Side-chain changes in a minibinder against a DUF6916 domain

The target is a DUF6916 domain-containing protein from unclassified Acidobacteriota.

Target sequence: MTERLEKAAFAENLNTKFLLRPDDEHIIELELTKIREVESEPDHEQFALVFHGPANVYLPQRIYPLEHERMGAISLFLVPTGRGENGFIYEAVFNRFIK

Starting binder sequence: SNADYRELKVIIINKRDGTIKVVDGQIDKYNNVHVAFELDGKTVPVSFDADRLPMVLVLSDGTVLRIEKLDDGTPVIFVD

Folding the sequences together gives this model.
């Protein structure tokens, strides 16, 4: 049985770190700092996860395998959308039907 | 290159300025298409279920996207 990635699960893990391991020697920490919601029809859910990453690494847009201590292994399409004070900002957007 | 997803092209038709662009996206094993394109100087990430087209998405800033599929399966996003 495949579990769905739920907005509520991400909301419970705000301000926690998701790890990307591009190789055996490196770990990139991405902090989930915000969930942006869009009003939509009752059978439809739209939201975006906002991650802050370090200043010394730029992640091009791609599906990345992330690891989280509570949520386990999660693949997200991360898009660099900006630069904050201490690093790069990435978004992962969701658009799905609720039944 | 991960076997869990494939590359695809997505057509962006910006009706505000009349431009047409082809951008690179990815489709995952659940048939969700993931893409990003530039709009008004900002990078706009978009995700949608390719099996549920045509659809309308309204972004957080109020931008309306109409998403359709060509006969060959290529997604087209109209920016209203």
């Amino acid at each position: 049985m495949t579990e769905r990635l739920e907005k509520a699960a991400f909301a419970e893990n705000l301000n926690t770190k998701f790890l990307l391991r591009p190789d055996d020697e490196h770990i990139i920490e991405l902090e989930l700092t915000k969930i942006r919601e869009v009003e939509s029809e009752p059978d439809h859910e739209q939201f975006a996860l906002v991650f802050h990453g370090p200043a010394n690494v730029y992640l091009p847009q791609r599906i990345y395998p992330l690891e989280h201590e509570r949520m386990g292994a999660i693949s997200l399409f991360l898009v660099p959308t900006g630069r904050g004070e201490n690093g790069f900002i990435y978004e992962a957007v969701f658009n799905r039907f609720i039944k | 290159s991960n076997a869990d997803y494939r590359e695809l092209k997505v057509i962006i038709i910006n009706k505000r300025d009349g431009t047409i662009k082809v951008v690179d996206g990815q489709i995952d094993k659940y048939n969700n298409v993931h893409v990003a394109f530039e709009l008004d100087g900002k990078t706009v990430p978009v995700s949608f279920d390719a099996d549920r087209l045509p659809m309308v998405l309204v972004l957080s800033d109020g931008t309306v996207l109409r998403i359709e599929k060509l006969d060959d399966g290529t997604p087209v996003i109209f920016v209203d």

All structures and binding effects described here are computed, and only experiment could confirm them.

1. The first candidate changes binder serine 60 to alanine, in a loop where the serine grazes target Arg36 and Val38. Its predicted affinity, set against the starting design, comes out ahead. Ala60 brushes only Val38, which may suit a methyl group better than a hydroxyl. Elsewhere, binder Gln26 gains contact with target Arg62, while binder Leu57 rests against target Gln46 and the backbone of binder Val58 hydrogen-bonds to it. This becomes the running best.

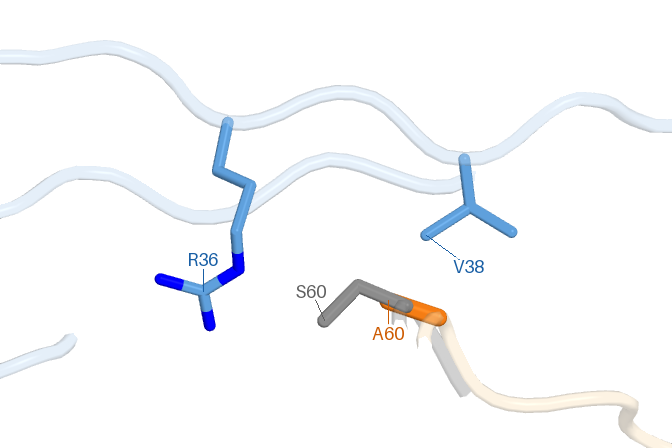
Serine 60 to alanine beside target Arg36 and Val38, with the old side chain gray, the new one orange and target residues blue. Throughout, dashed lines are the polar contacts of just the one model drawn; only those that persist from model to model count as bonds in the text.

2. Proline 45 to alanine alters a residue in the binder's fourth strand that lies against target Val79, Thr81 and Val93. Predicted binding worsens sharply, and no reliable placement on the target emerges. In this sequence context, the proline ring may supply contact or rigidity that alanine cannot.

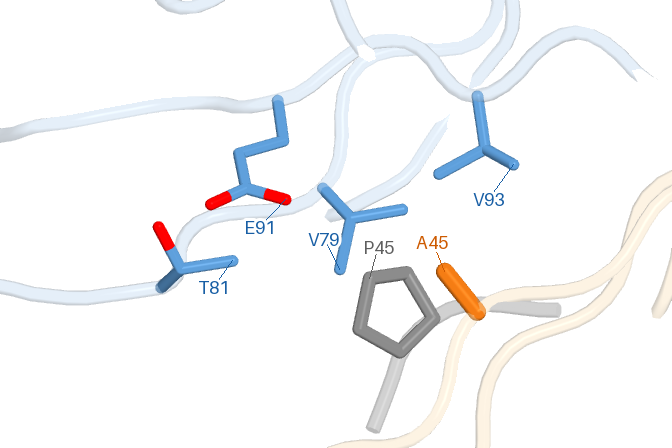
Proline 45 to alanine, with target Val79, Thr81, Glu91 and Val93.

3. Valine 35 to proline accompanies arginine 52 to lysine. The third-strand valine skims target Phe77, and the loop arginine leans on target Phe97. The variant is predicted to be strongly affinity-lowering, with no dependable bound structure. Proline may disrupt the strand, and lysine lacks the flat guanidinium group that suits an aromatic ring, but their effects cannot be separated.

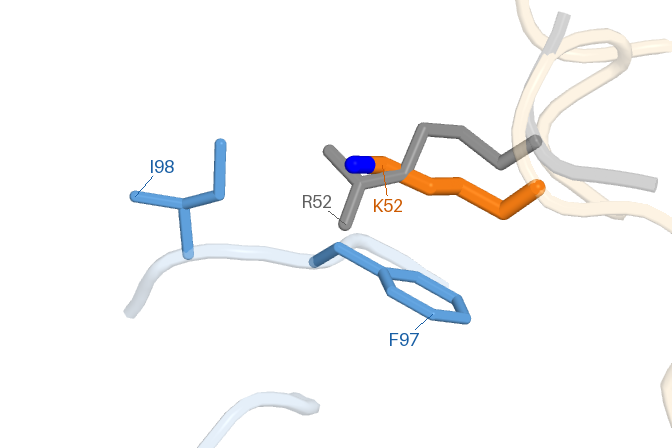
Arginine 52 to lysine, with target Phe97 and Ile98.

4. Valine 35 to isoleucine and alanine 60 to valine enlarge two binder residues in light contact with target Phe77 and Val38, respectively. With these mutations, the binder is expected to grip the target far worse. Its position becomes uncertain, perhaps because one site or both cannot accommodate the added bulk.

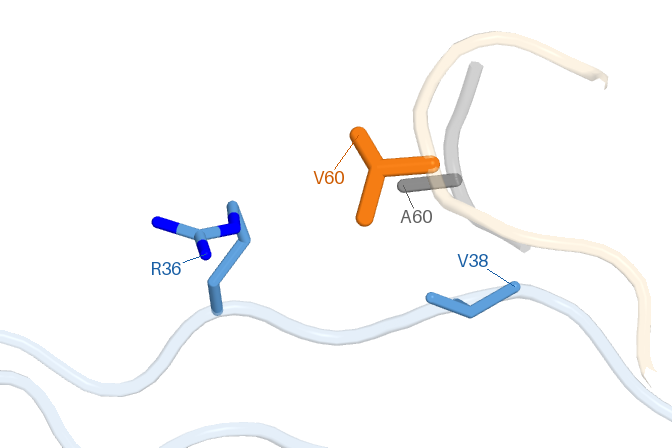
Alanine 60 to valine, with target Arg36 and Val38.

5. Valine 58 to lysine changes a fifth-strand binder residue whose backbone hydrogen-bonds to target Gln46. Per the model, the mutation probably leaves affinity about the same. The bond persists, as is reasonable for an interaction that does not use the binder's side chain. The running best keeps valine.

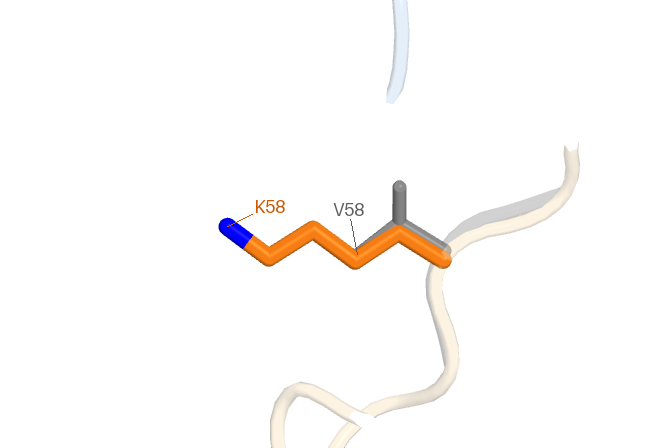
Valine 58 to lysine, with no target residue near enough to be drawn.

6. Histidine 34 to lysine and arginine 52 to tyrosine replace binder residues resting on target Phe77 and Phe97, respectively. The computed affinity comes out far behind that of the running best, and the complex is poorly defined. Lysine may fit Phe77 less well than a ring does, or tyrosine may lack arginine's flexible reach.

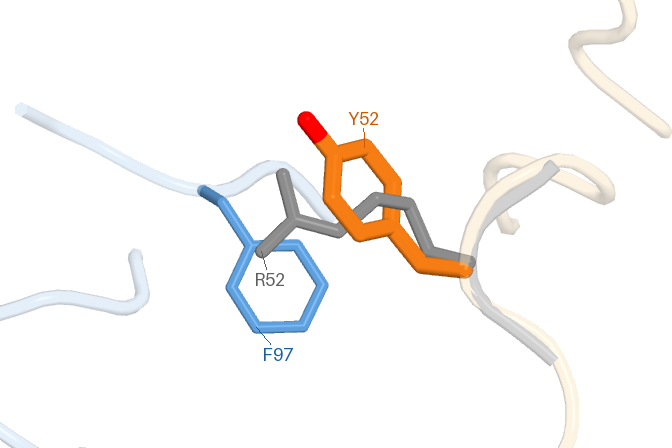
Arginine 52 to tyrosine, overlaid on the earlier design's pose, with target Phe97.

7. This candidate combines histidine 34 to asparagine, proline 45 to alanine and arginine 52 to lysine. On the target, the histidine meets Phe77, the proline Val79, Thr81 and Val93, and the arginine Phe97. Modelled binding worsens greatly, leaving no trustworthy arrangement. Disturbing several nonpolar contacts together probably removes too much support.

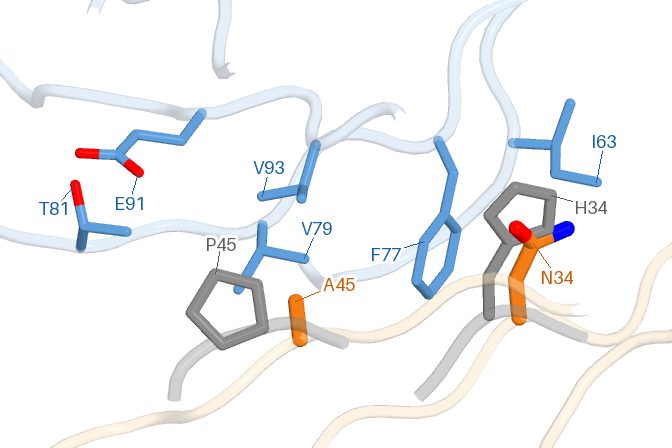
Proline 45 to alanine and histidine 34 to asparagine, with target Ile63, Phe77, Val79, Thr81 and Val93.

8. Glutamine 26 to aspartate joins tyrosine 30 to arginine and arginine 52 to lysine. The second-strand glutamine contacts target Arg62, Ile63 and Phe77 and hydrogen-bonds to the Ile63 backbone; the tyrosine grazes target Glu3, and the arginine meets target Phe97. The variant is computed to be severely affinity-lowering and cannot be placed reliably. Aspartate, shorter and unable to donate a side-chain hydrogen bond, is one plausible cause.

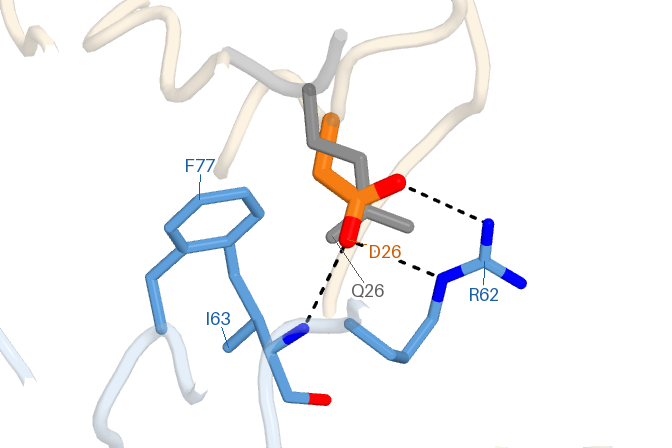
Glutamine 26 to aspartate, with target Arg62, Ile63 and Phe77.

9. Alanine 36 to glycine and leucine 57 to glutamine affect the binder's third and fifth strands, where alanine touches target Val79 and leucine touches target Gln46 and Asn95. With both, the binder is predicted to grip worse, and its new contacts are unresolved. Each mutation removes nonpolar surface, and glycine may also loosen the strand.

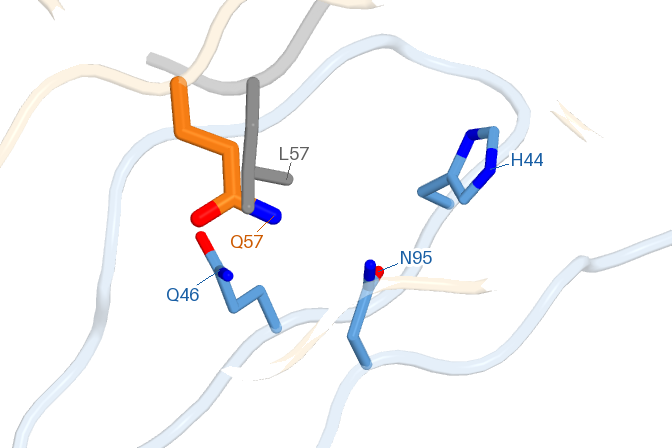
Leucine 57 to glutamine, with target His44, Gln46 and Asn95.

10. Proline 45 to arginine, valine 46 to histidine and arginine 52 to glycine come together. The proline covers target Val79, Thr81 and Val93, the valine just reaches Val93, and the arginine adjoins target Phe97. Per the model, the combination probably lowers affinity greatly. No clear binding geometry results, possibly because large polar groups suit the valine patch poorly and glycine offers Phe97 no side chain.

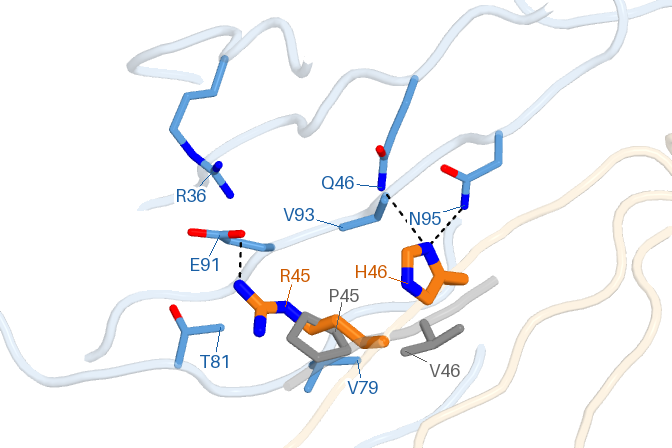
Proline 45 to arginine and valine 46 to histidine, with target residues including Val79, Thr81 and Val93.

11. Leucine 57 to lysine changes only the binder residue lying against target Gln46 and Asn95. Predicted affinity falls far behind the running best, without a credible docked structure. Although these target neighbours are polar, the position seems to prefer a branched hydrocarbon, perhaps because a charge is costly to shield from water.

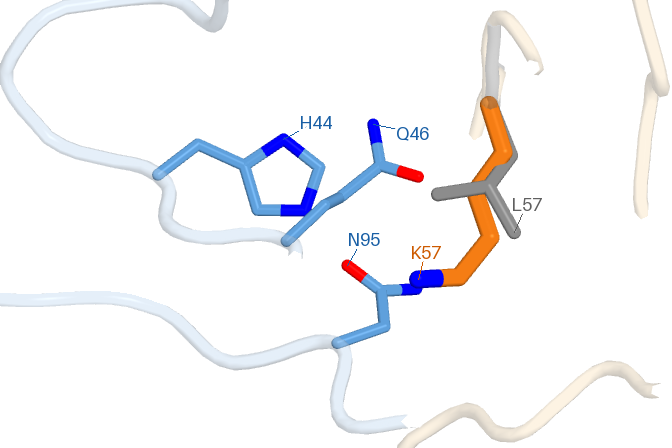
Leucine 57 to lysine, overlaid on the earlier design's pose, with target His44, Gln46 and Asn95.

12. Tyrosine 30 to lysine alters a binder loop residue in marginal contact with target Glu3. The computed consequence is much worse binding, with no settled orientation. A lysine near a glutamate might seem attractive, and the tyrosine's faint contact does not explain the loss.

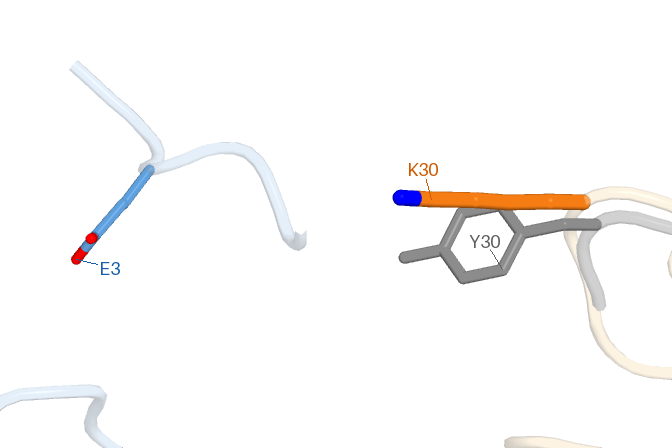
Tyrosine 30 to lysine, with target Glu3.

13. Valine 35 to serine, proline 45 to alanine and aspartate 49 to proline are combined. The valine skims target Phe77, the proline meets target Val79, Thr81 and Val93, and the fourth-strand aspartate has no consistent target partner. The variant is predicted to be strongly affinity-enhancing. Binder Pro49 now sits against target Phe97, Ser35 lightly touches target Gln61, Phe77 and Val79, and Ala45 retains only Val79. The backbone of binder Asp24 also gains a hydrogen bond to target Gln61. Since Ala45 alone is unfavorable, its companions presumably compensate, perhaps through proline's ring meeting the aromatic one. All three mutations enter the running best.

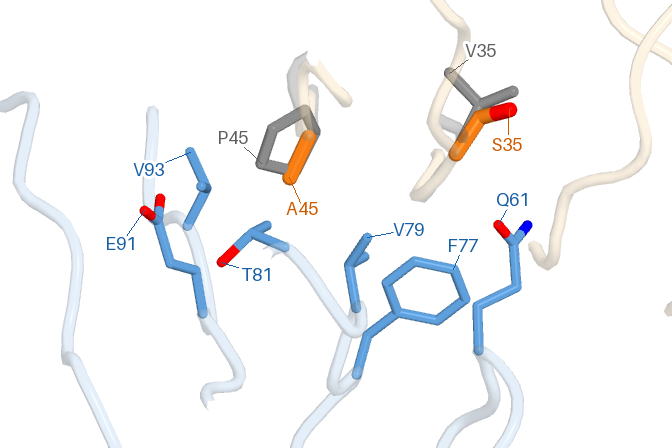
Proline 45 to alanine and valine 35 to serine, with target Gln61, Phe77, Val79, Thr81 and Val93.

14. Histidine 34 to glycine and leucine 57 to isoleucine replace binder residues now resting on target Phe77 and Asn95, respectively. With this pair, the binder is expected to grip better. Gly34 only grazes Phe77, Ile57 keeps the Asn95 contact, and binder Ser47 gains a hydrogen bond to the backbone of target Val93. Removing the histidine may let the sheet settle differently while isoleucine preserves nonpolar contact, though neither effect is isolated. Both mutations are carried forward.

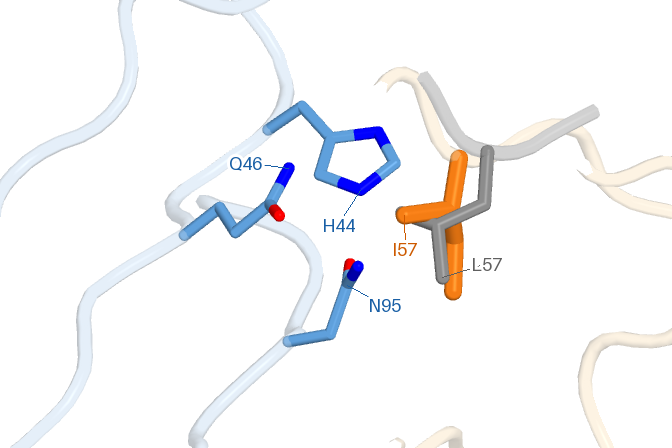
Leucine 57 to isoleucine, with target His44, Gln46 and Asn95.

15. Threonine 43 to tyrosine and alanine 60 to leucine alter a fourth-strand contact with target Thr81 and a faint loop contact with target Val38. Per the model, they probably lower affinity greatly, and the binder's location is left in doubt. Crowding at either site could be responsible, consistent with the earlier candidate bearing valine at position 60.

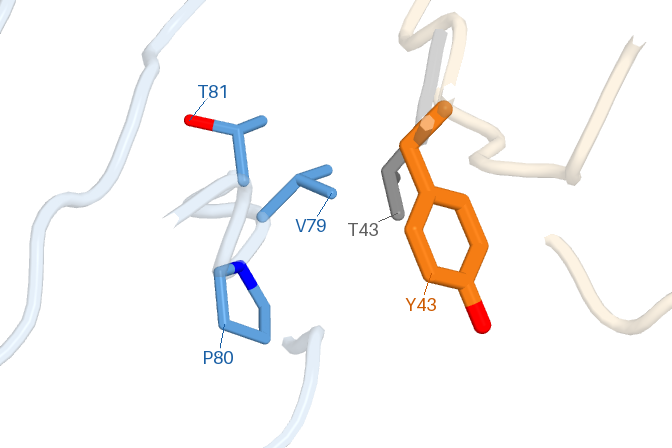
Threonine 43 to tyrosine, overlaid on the earlier design's pose, with target Val79, Pro80 and Thr81.

16. Aspartate 24 to histidine is paired with arginine 52 to phenylalanine. The aspartate's backbone bonds to target Gln61, and the arginine lies against target Phe97. Modelled affinity comes out far behind the running best, with no convincing complex. An aromatic ring may be a poor substitute for arginine here, although the histidine could equally be responsible.

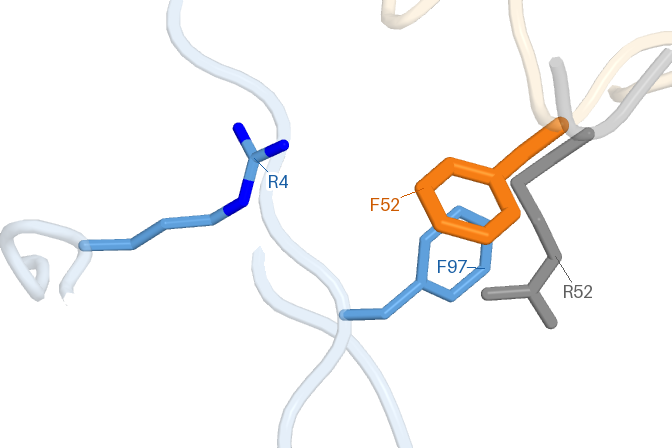
Arginine 52 to phenylalanine, with target Arg4 and Phe97.

17. This candidate carries glycine 34 to tyrosine, serine 47 to glycine and valine 58 to glutamate. The glycine skims target Phe77, the serine touches target Val93 and bonds to its backbone, and the valine's backbone bonds to target Gln46. Predicted binding worsens. Binder Tyr34 rests on Phe77, Gly47 forms backbone hydrogen bonding with target Asn95, Glu58 keeps the Gln46 bond, and binder Ala45 reaches Val93. The added contacts may fail to offset the lost serine hydroxyl.

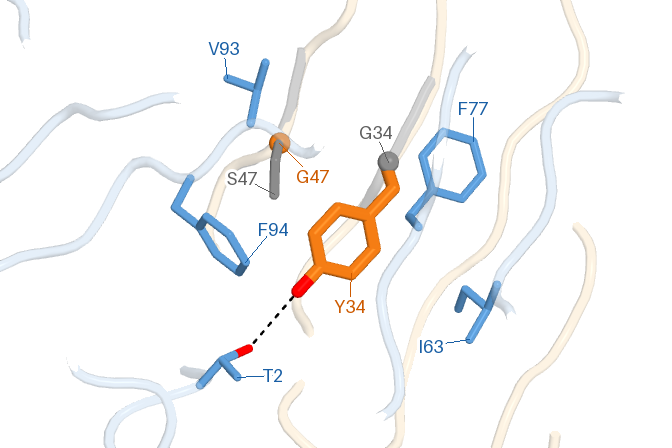
Serine 47 to glycine and glycine 34 to tyrosine, with target Ile63, Phe77, Val93 and Phe94.

18. Glycine 34 to alanine and proline 49 to alanine change binder residues that brush target Phe77 and lean on target Phe97, respectively. The variant is computed to be strongly affinity-lowering, and its binding mode is unresolved. Losing the proline's ring contact and backbone restraint is a plausible cause, though the new methyl at position 34 may contribute.

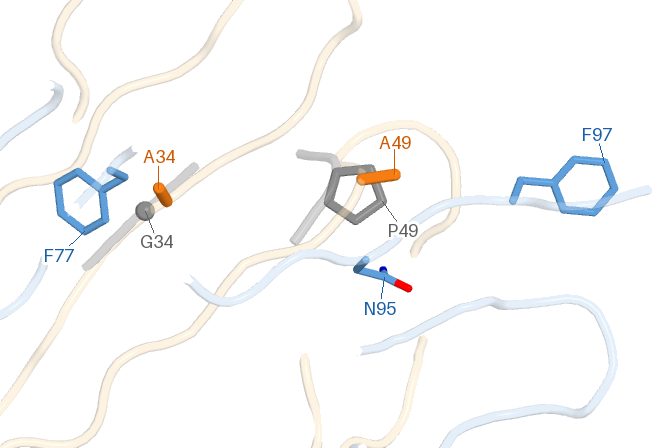
Proline 49 to alanine and glycine 34 to alanine, with target Phe77, Asn95 and Phe97.

19. Glycine 34 to methionine and serine 47 to histidine replace the binder's light contact with target Phe77 and its hydrogen-bonding partner for target Val93. With these, the binder is predicted to grip far worse. Met34 contacts target Ile63 and Phe77, while His47 contacts target Val93 and Phe94 and bonds to the Asn95 backbone. However, binder Asp24 loses its bond to target Gln61, and binder Gln26 loses both its contact with target Arg62 and its bond to the Ile63 backbone. The larger side chains may lever the second strand away.

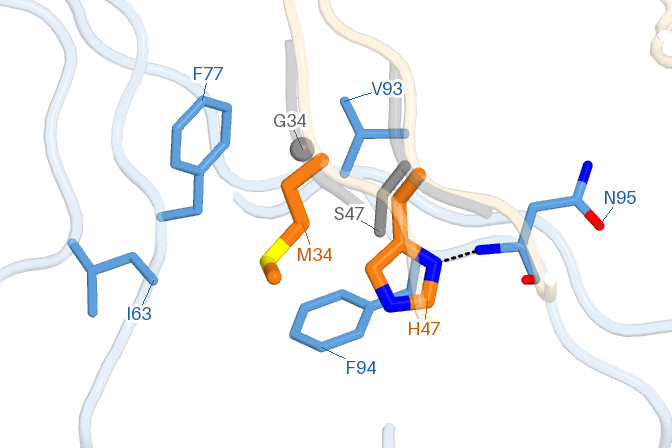
Serine 47 to histidine and glycine 34 to methionine, with target Ile63, Phe77, Val93, Phe94 and Asn95.

The best design overall is candidate 14, which differs from the start by Gly34, Ser35, Ala45, Pro49, Ile57 and Ala60. It is predicted to bind far better than the starting design, through a confidently modelled interface.

Final binder sequence: SNADYRELKVIIINKRDGTIKVVDGQIDKYNNVGSAFELDGKTVAVSFPADRLPMVIVLADGTVLRIEKLDDGTPVIFVD

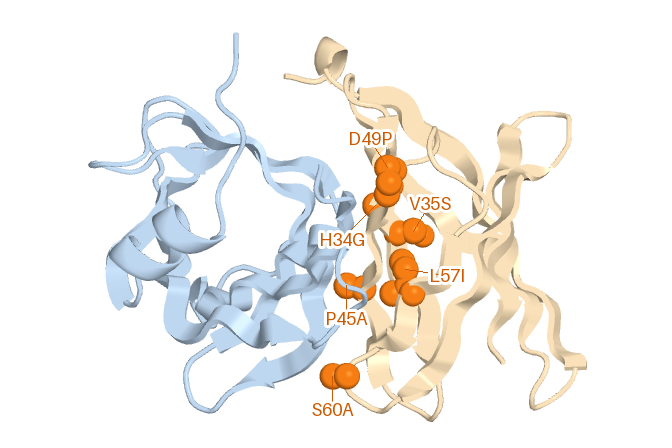
The whole final complex, with the target pale blue, the binder pale orange and side chains that differ from the start as orange spheres.

The predictions favor a binder sheet that covers the target's nonpolar strand residues with mostly compact side chains. Binder Ala36 and Ala45 meet target Val79, Thr43 meets target Thr81, and Tyr5 meets target Ile63, while binder Pro49, Arg52 and Met55 gather around target Phe97. Alanine at position 45 is favored only in the company of Ser35 and Pro49. Against target Asn95, binder position 57 does best with leucine or isoleucine.

The favored hydrogen bonds each involve a backbone. Binder Gln26 and Ser47 reach the main chain of target Ile63 and Val93, and the main chain of binder Asp24 and Val58 engages target Gln61 and Gln46, with position 58 also tolerating lysine.

The predictions disfavor lysine at binder positions 30 and 57. Less certainly, because the mutations come in combinations, they also disfavor replacing binder Arg52, Ser47 or Pro49 and enlarging Gly34 or Ala60. Extra side-chain contact appears to be a poor exchange on this target when it displaces the existing hydrogen bonds.